Fitting a helical minibinder to a mixed nonpolar and charged site

A site that mixes nonpolar side chains, exposed backbone and charges of both signs poses a chemical problem: a binder must cover the greasy surfaces while leaving polar groups either a partner or access to water. Here the site belongs to putative 2'-deoxynucleoside 5'-phosphate N-hydrolase 1, and the binder is a 68-residue minibinder that meets it with two helices.

Target sequence: MDIYFAGSIRGGRSDTALYADLIDVLENHGTVLTEHVGTDAVEKKEAVAGLTDVDIYEQDLAWLRQADVVVAEVTTPSLGVGYELGRAVAWEKPICCLYRPSSEHDLSAMIRGNDTVDLLEYETVAGVKADLEAFLHRH

Starting binder sequence: HLSPSEEEQAMRRMSNEILDKLLAKLAVAKKNYKAAVANGESAAAQKKAFQSVRKYQILIALVVKDLQ

Co-folded model of the target and the binder:
Amino acid sequence: MDIYFAGSIRGGRSDTALYADLIDVLENHGTVLTEHVGTDAVEKKEAVAGLTDVDIYEQDLAWLRQADVVVAEVTTPSLGVGYELGRAVAWEKPICCLYRPSSEHDLSAMIRGNDTVDLLEYETVAGVKADLEAFLHRH
Amino acid sequence: HLSPSEEEQAMRRMSNEILDKLLAKLAVAKKNYKAAVANGESAAAQKKAFQSVRKYQILIALVVKDLQ
Repeated sequence: MDIYFAGSIRGGRSDTALYADLIDVLENHGTVLTEHVGTDAVEKKEAVAGLTDVDIYEQDLAWLRQADVVVAEVTTPSLGVGYELGRAVAWEKPICCLYRPSSEHDLSAMIRGNDTVDLLEYETVAGVKADLEAFLHRH
Repeated sequence: HLSPSEEEQAMRRMSNEILDKLLAKLAVAKKNYKAAVANGESAAAQKKAFQSVRKYQILIALVVKDLQ
């Protein structure tokens, strides 16, 4: 199964470590879509600096369209994640949103009020793992 | 106290620091994967090393979107 993972790193280093643990769970159940091993475009800082907005948009949207399911960490607000969720809803993809209520951020009604997404409230990856795996097994 | 412009600059510095660390972790993960293959480690060990490479590629892709 192909999985698109969405999330913002604007919450900082602690979110990066959390996302690494979530990705480890997802990779046991499918392939999280990204560039192939050995592609230099995003593996060197110089190549990252050379990417245009069009390059990023087109590649990420193609992966989003290819995915069988979408898993989005939505605790830290992001216009980019919101846009991706909107496209995924329109394409009728299965969507799991992960939200930590302990955060300083309220969850948008555009997500909480959308009954077509599965919303999982959690605080730790260990605490959400079973529910996340149940979502992946249903699809 | 940070102004909105100062908050944006701090966010970009933090994102660049995260990117630098992830690129370093990716380099180590790729070296470990190449060694696992070259040493003929078990299929499970090679798969785990490859998944580590992919994990850091995925995280770097998230940072790249936020640097814009």

All structures and effects described here come from computation, and none is measured in the laboratory. Each step makes substitutions in the baseline, the best design so far, and is judged against it. Substitutions are always in the binder, and target residues are marked as such.

Problem: What does F50->K, in the second helix, do to the starting design?

Solution: Predicted binding is sharply reduced. F50 rests against target V37, whereas the lysine variant cannot be placed reliably on the target. A charge may be unwelcome beside this nonpolar side chain. The starting design remains the baseline.

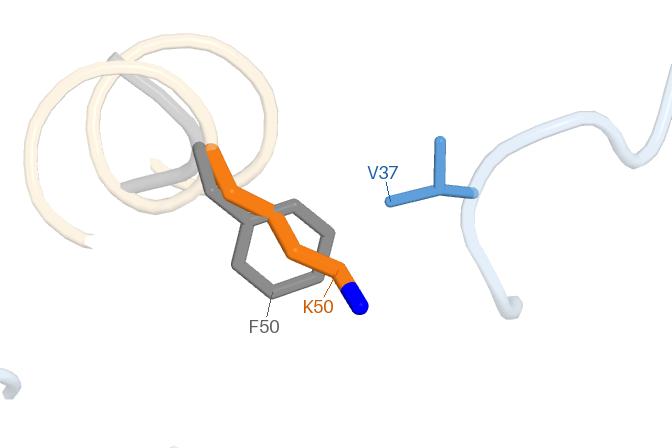
F50->K near target V37, with the variant laid onto the earlier design's pose, the old side chain in gray, the new one in orange and the target in blue. The close-ups each come from a single predicted structure, whose polar contacts are dashed; a bond that most other predictions lack is treated as absent in the text.

Problem: How does S15->L, in the first helix, fare?

Solution: It outperforms the baseline in silico and is kept. Serine only grazes target I9, while leucine settles against it. Binder I18 and L62 also gain contact with that isoleucine, although D66 loses its packing there. The likely benefit is a hydrophobic cluster that joins both helices to the target loop.

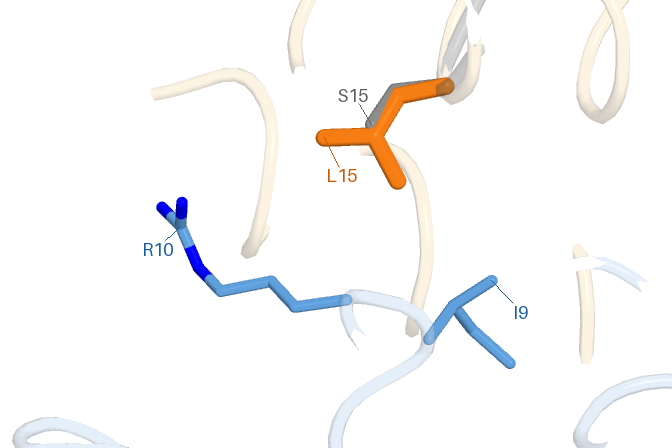
S15->L beside target I9 and R10.

Problem: What happens with L59->F and I60->L together in the second helix?

Solution: The pair is predicted to be strongly deleterious and is dropped. L59 fits against target Y19, A20 and I23, and I60 lightly brushes target V42. The variant has no dependable binding geometry. A rigid ring may be too large for the space at 59, but neither substitution is tested alone.

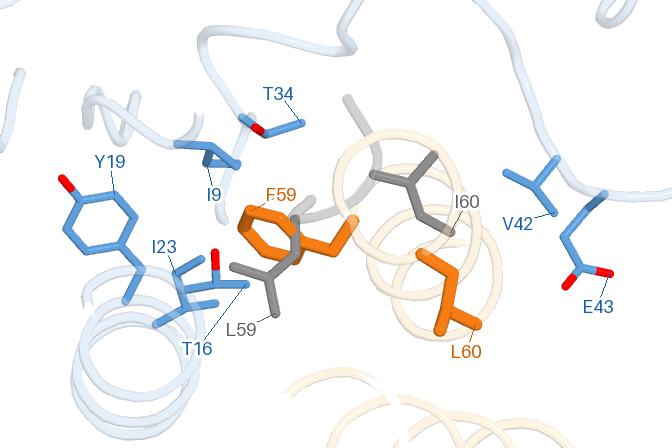
L59->F and I60->L among target residues including Y19, I23 and V42.

Problem: What is the effect of V63->W, farther along that helix?

Solution: It is expected to hurt badly, so valine stays. V63 touches target I9, and with tryptophan the model finds no convincing arrangement of the complex. The bulky indole probably cannot fit among the side chains already surrounding that isoleucine.

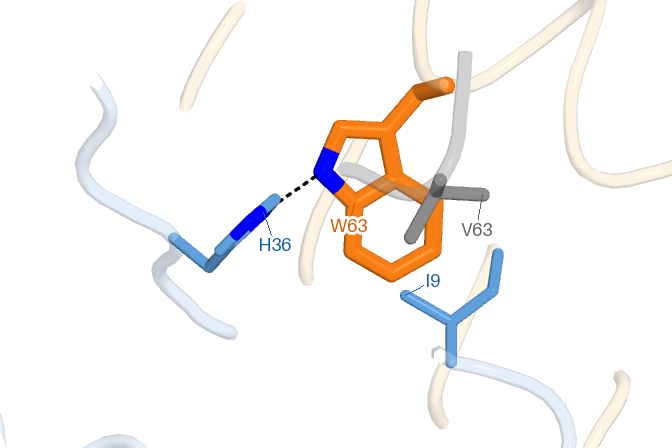
V63->W with target I9 and H36.

Problem: How do N16->D in the first helix and I58->V in the second compare with the baseline?

Solution: Predicted binding is improved, and both are carried forward. N16 hardly reaches target K45, but the negatively charged aspartate forms a salt bridge with it. V58 keeps the isoleucine's contacts with target I23, V32 and T34 and, in this model, adds target F5. The gain could reflect charge pairing, an easier fit for the smaller side chain, or both.

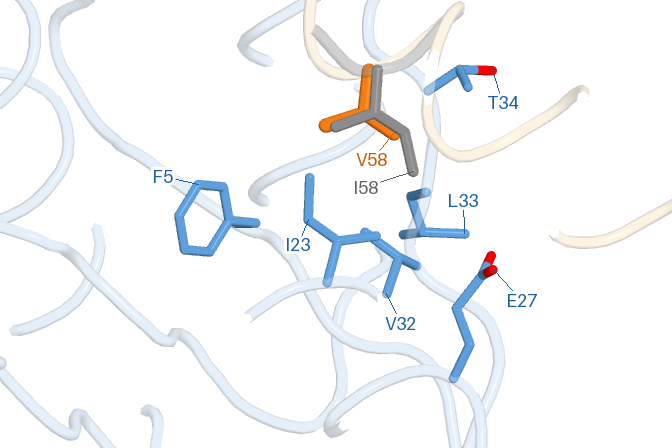
I58->V among target residues including F5, I23, V32 and T34.

Problem: What follows from the charge reversal K21->E in the first helix?

Solution: The substitution is predicted to be beneficial and joins the baseline. K21 holds a positive charge close to target R13, which is also positive. Glutamate lies against that arginine and forms a salt bridge, apparently turning repulsion into attraction.

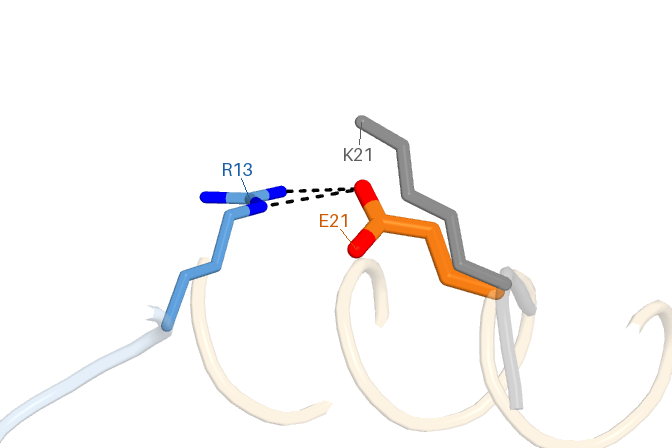
K21->E next to target R13.

Problem: Do K55->M and V58->T, both in the second helix, change the prediction?

Solution: Yes, the variant underperforms in silico and is set aside. Methionine preserves the lysine's contacts with target A20 and I23 but loses its salt bridge to target D24. Threonine, similar to valine in shape but polar, keeps target I23 while losing target V32 and T34. Either loss could account for the result.

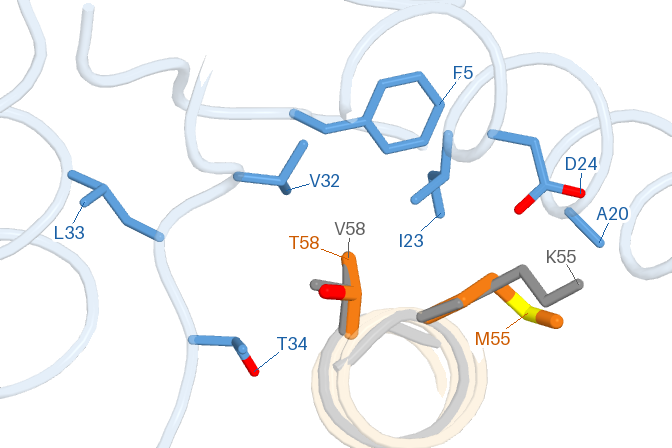
K55->M and V58->T with target A20, I23, D24, V32 and T34.

Problem: What do V63->A in the second helix and Q68->H at the end of the chain do together?

Solution: They are expected to help, and both enter the baseline. Alanine, though smaller than valine, still touches target I9. Histidine keeps the glutamine's contact with target I56 and adds a hydrogen bond to target D53. The new bond or a less crowded fit at 63 may explain the gain, but this step cannot separate them.

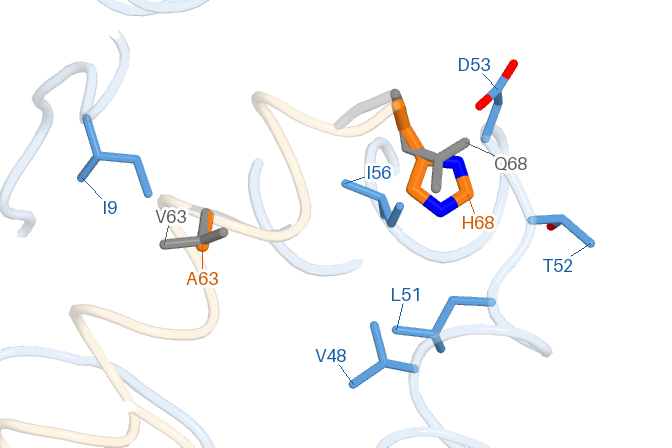
V63->A and Q68->H with target I9, D53 and I56.

Problem: How does the first helix take L22->Q?

Solution: Predicted binding is essentially unchanged, and the baseline keeps leucine. L22 leans on target T16, which glutamine scarcely reaches. This contact appears to contribute little.

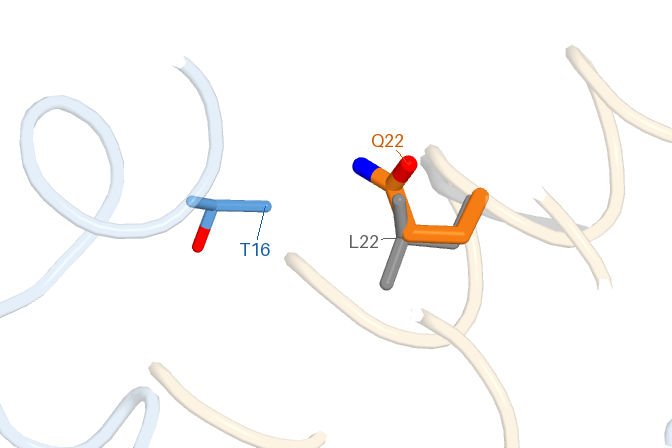
L22->Q beside target T16.

Problem: What comes of R54->M in the second helix?

Solution: It is predicted to be about neutral and is not adopted. Arginine forms a salt bridge with target E27 and touches target T31 and T34. Methionine retains only the contact with target T34. A salt bridge can be worth little overall, because both charges give up some hydration to form it, and that may apply here.

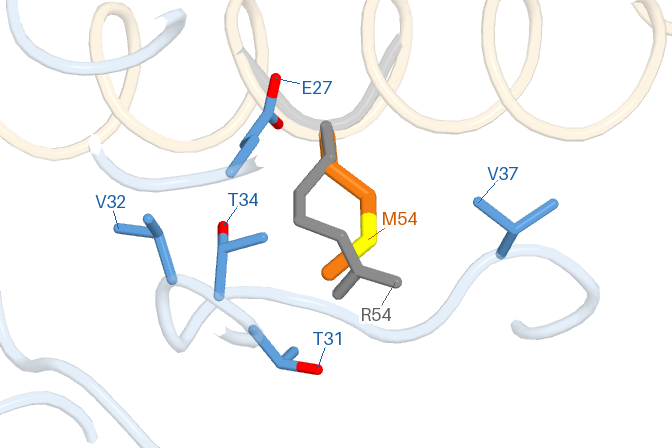
R54->M near target E27, T31 and T34.

Problem: Where does V58->Y, in the second helix, leave the design?

Solution: It underperforms by a wide margin in silico, so V58 stays. Tyrosine forms a hydrogen bond with the backbone of target F5 and contacts target F5, V32, L33 and T34, but gives up valine's contact with target I23. Elsewhere, binder I18, K30 and V53 lose contacts with target I9, T39 and V37, respectively. The large ring may shift the whole binder, at a cost exceeding its local gains.

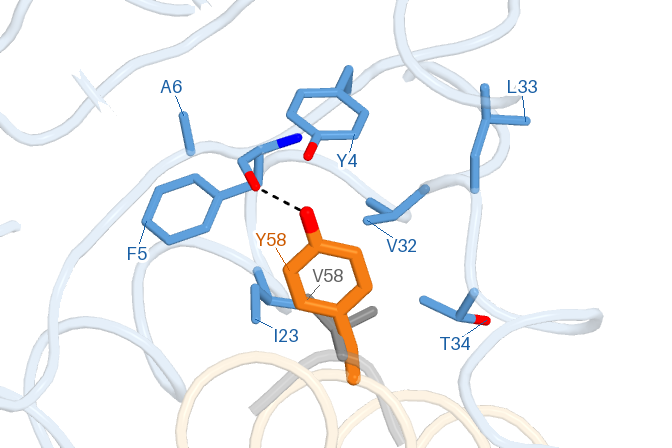
V58->Y among target F5, I23, V32, L33 and T34.

Problem: What does the short, branched side chain of R54->V do?

Solution: Predicted binding stays about level, and the baseline is retained. Valine loses the salt bridge and only skims target E27, V32 and T34. Together with the methionine result, this suggests that the interface depends little on the arginine.

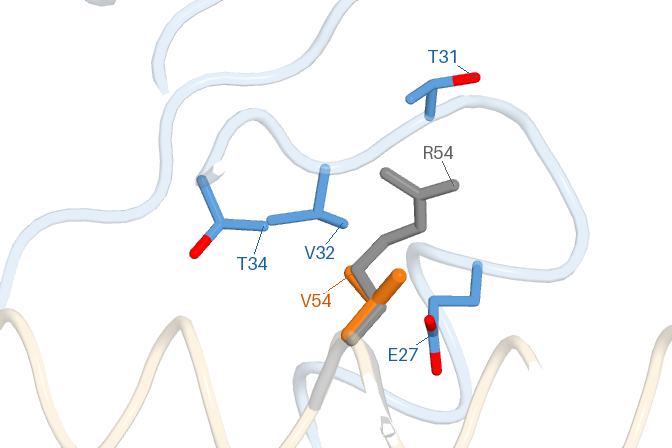
R54->V near target E27, T31, V32 and T34.

Problem: How does the design respond to L59->S with K65->A in the second helix?

Solution: The combination is expected to hurt severely and is discarded. L59 covers target T16, Y19, A20 and I23. K65 hydrogen bonds to target Y4, lies along target I56 and pairs with the charges of target D60 and E84. Such short replacements are unlikely to fill either role, and no reliable complex emerges. Their separate costs are unknown.

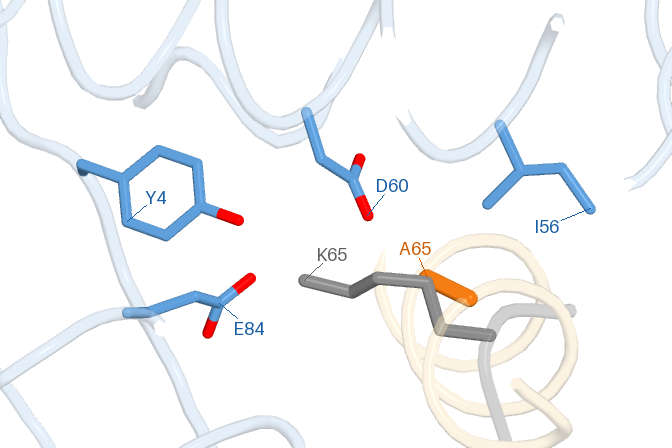
K65->A with target Y4, I56, D60 and E84.

Problem: What about L59->M and L62->V, roughly a helical turn apart?

Solution: Predicted binding is reduced, and both leucines stay. Methionine still meets target T16, A20 and I23, and valine still meets target F5. However, both lose target Y19, and position 62 also loses target G7. The replacements are nonpolar too, so shape and reach probably matter at one or both positions.

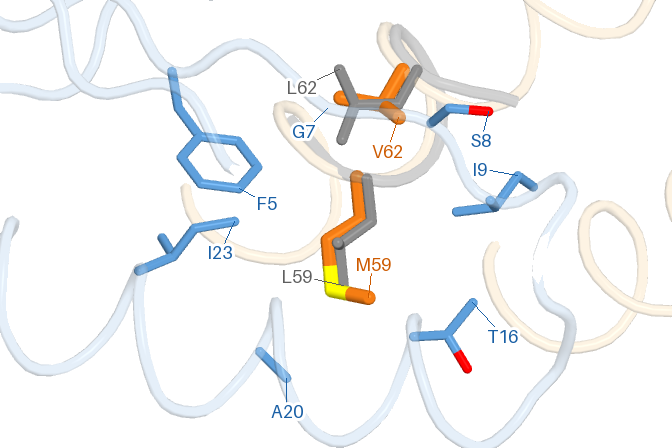
L59->M and L62->V with target F5, G7, T16, A20 and I23.

Problem: What is the result of F50->A in the second helix?

Solution: The substitution is predicted to be roughly neutral, and F50 remains. Alanine gives up most of the ring's contact with target V37 at little apparent cost. The earlier lysine result therefore seems to reflect what lysine introduces more than the loss of phenylalanine.

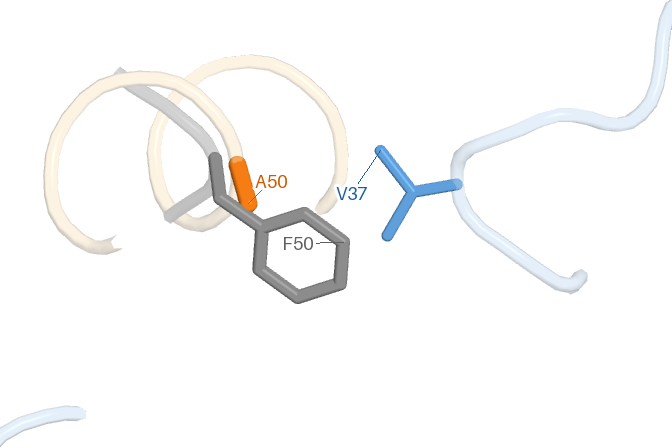
F50->A beside target V37.

Problem: How do D20->N in the first helix and D66->L in the second perform?

Solution: They underperform in silico and are not kept. At 20, a salt bridge to target K45 becomes a hydrogen bond. D66 hydrogen bonds to target S8 and the backbone of target I9, and forms a salt bridge with target R10, whereas leucine offers only packing against target I9 and R10. Losing this polar network plausibly matters, though the change at 20 may contribute.

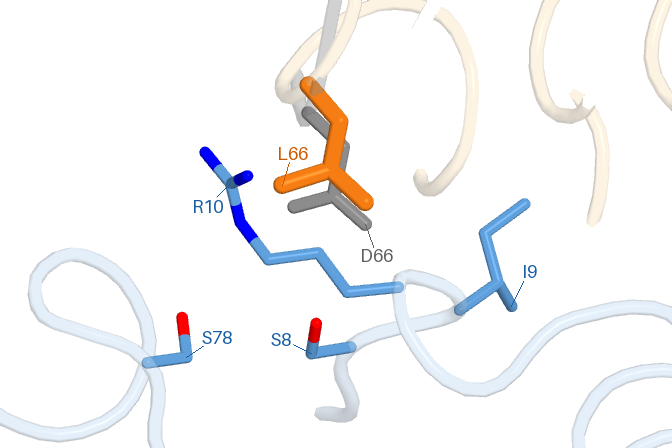
D66->L with target S8, I9 and R10.

Problem: What happens when F50->P and D66->Y are combined in the second helix?

Solution: Predicted binding is greatly reduced, and the baseline stands. Proline still touches target V37, as phenylalanine does, but lacks a backbone amide hydrogen and may distort the helix. Tyrosine lies against target R10 and hydrogen bonds to it, yet loses the aspartate's salt bridge and its hydrogen bonds to target S8 and I9. Binder I18, L22 and I60 also lose contacts. Either substitution, or both, could be responsible.

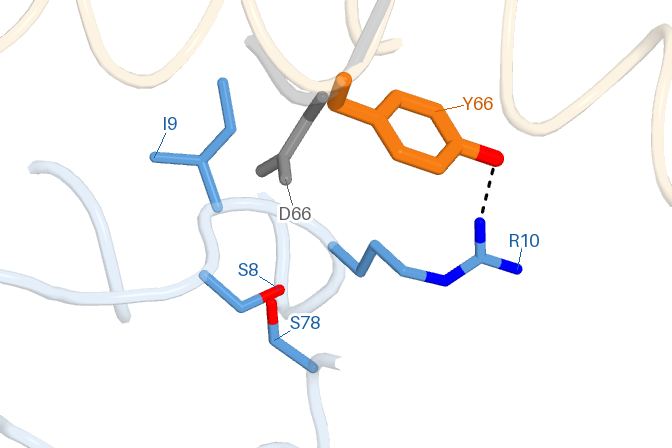
D66->Y with target S8, I9 and R10.

The best design overall carries S15->L, N16->D, K21->E, I58->V, V63->A and Q68->H. It far outperforms the starting design in silico, and its interface is modelled with confidence.

Final binder sequence: HLSPSEEEQAMRRMLDEILDELLAKLAVAKKNYKAAVANGESAAAQKKAFQSVRKYQVLIALAVKDLH

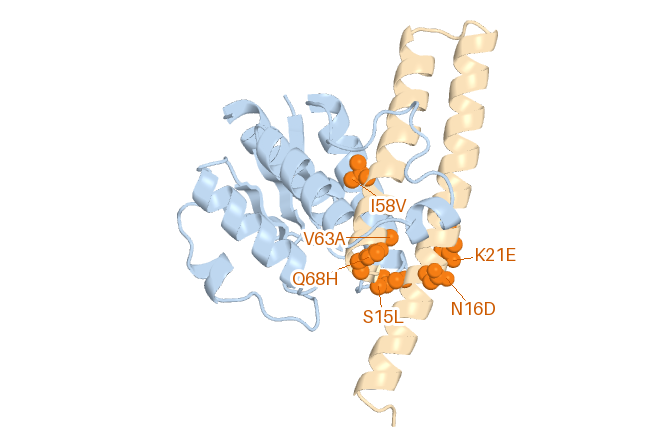
The whole final complex, with the target in pale blue, the binder in pale orange and the side chains that differ from the start as orange spheres.

For this target, the predictions favor a closely fitted nonpolar core. Leucine at 15 joins I18 and a small residue at 63 around target I9. Valine at 58 meets target I23, V32 and T34, while leucines at 59 and 62 together cover target F5, Y19 and I23.

Around that core, they favor complementary polar groups: aspartates at 16 and 20 for target K45, glutamate at 21 for target R13, lysine at 55 for target D24, lysine at 65 for target D60 and E84, aspartate at 66 for the target loop from S8 to R10, and histidine at 68 for target D53. Many of these preferences, in the core as well, rest on paired substitutions and are less certain than those at 15 and 21.

Positions 22, 50 and 54 can give up contacts at little predicted cost, although lysine at 50 is disfavored and proline there is suspect. Above all, the predictions argue against large aromatic rings at 58 and 63, and possibly 59, against a positive charge facing target R13, and against trading away the polar contacts at 66.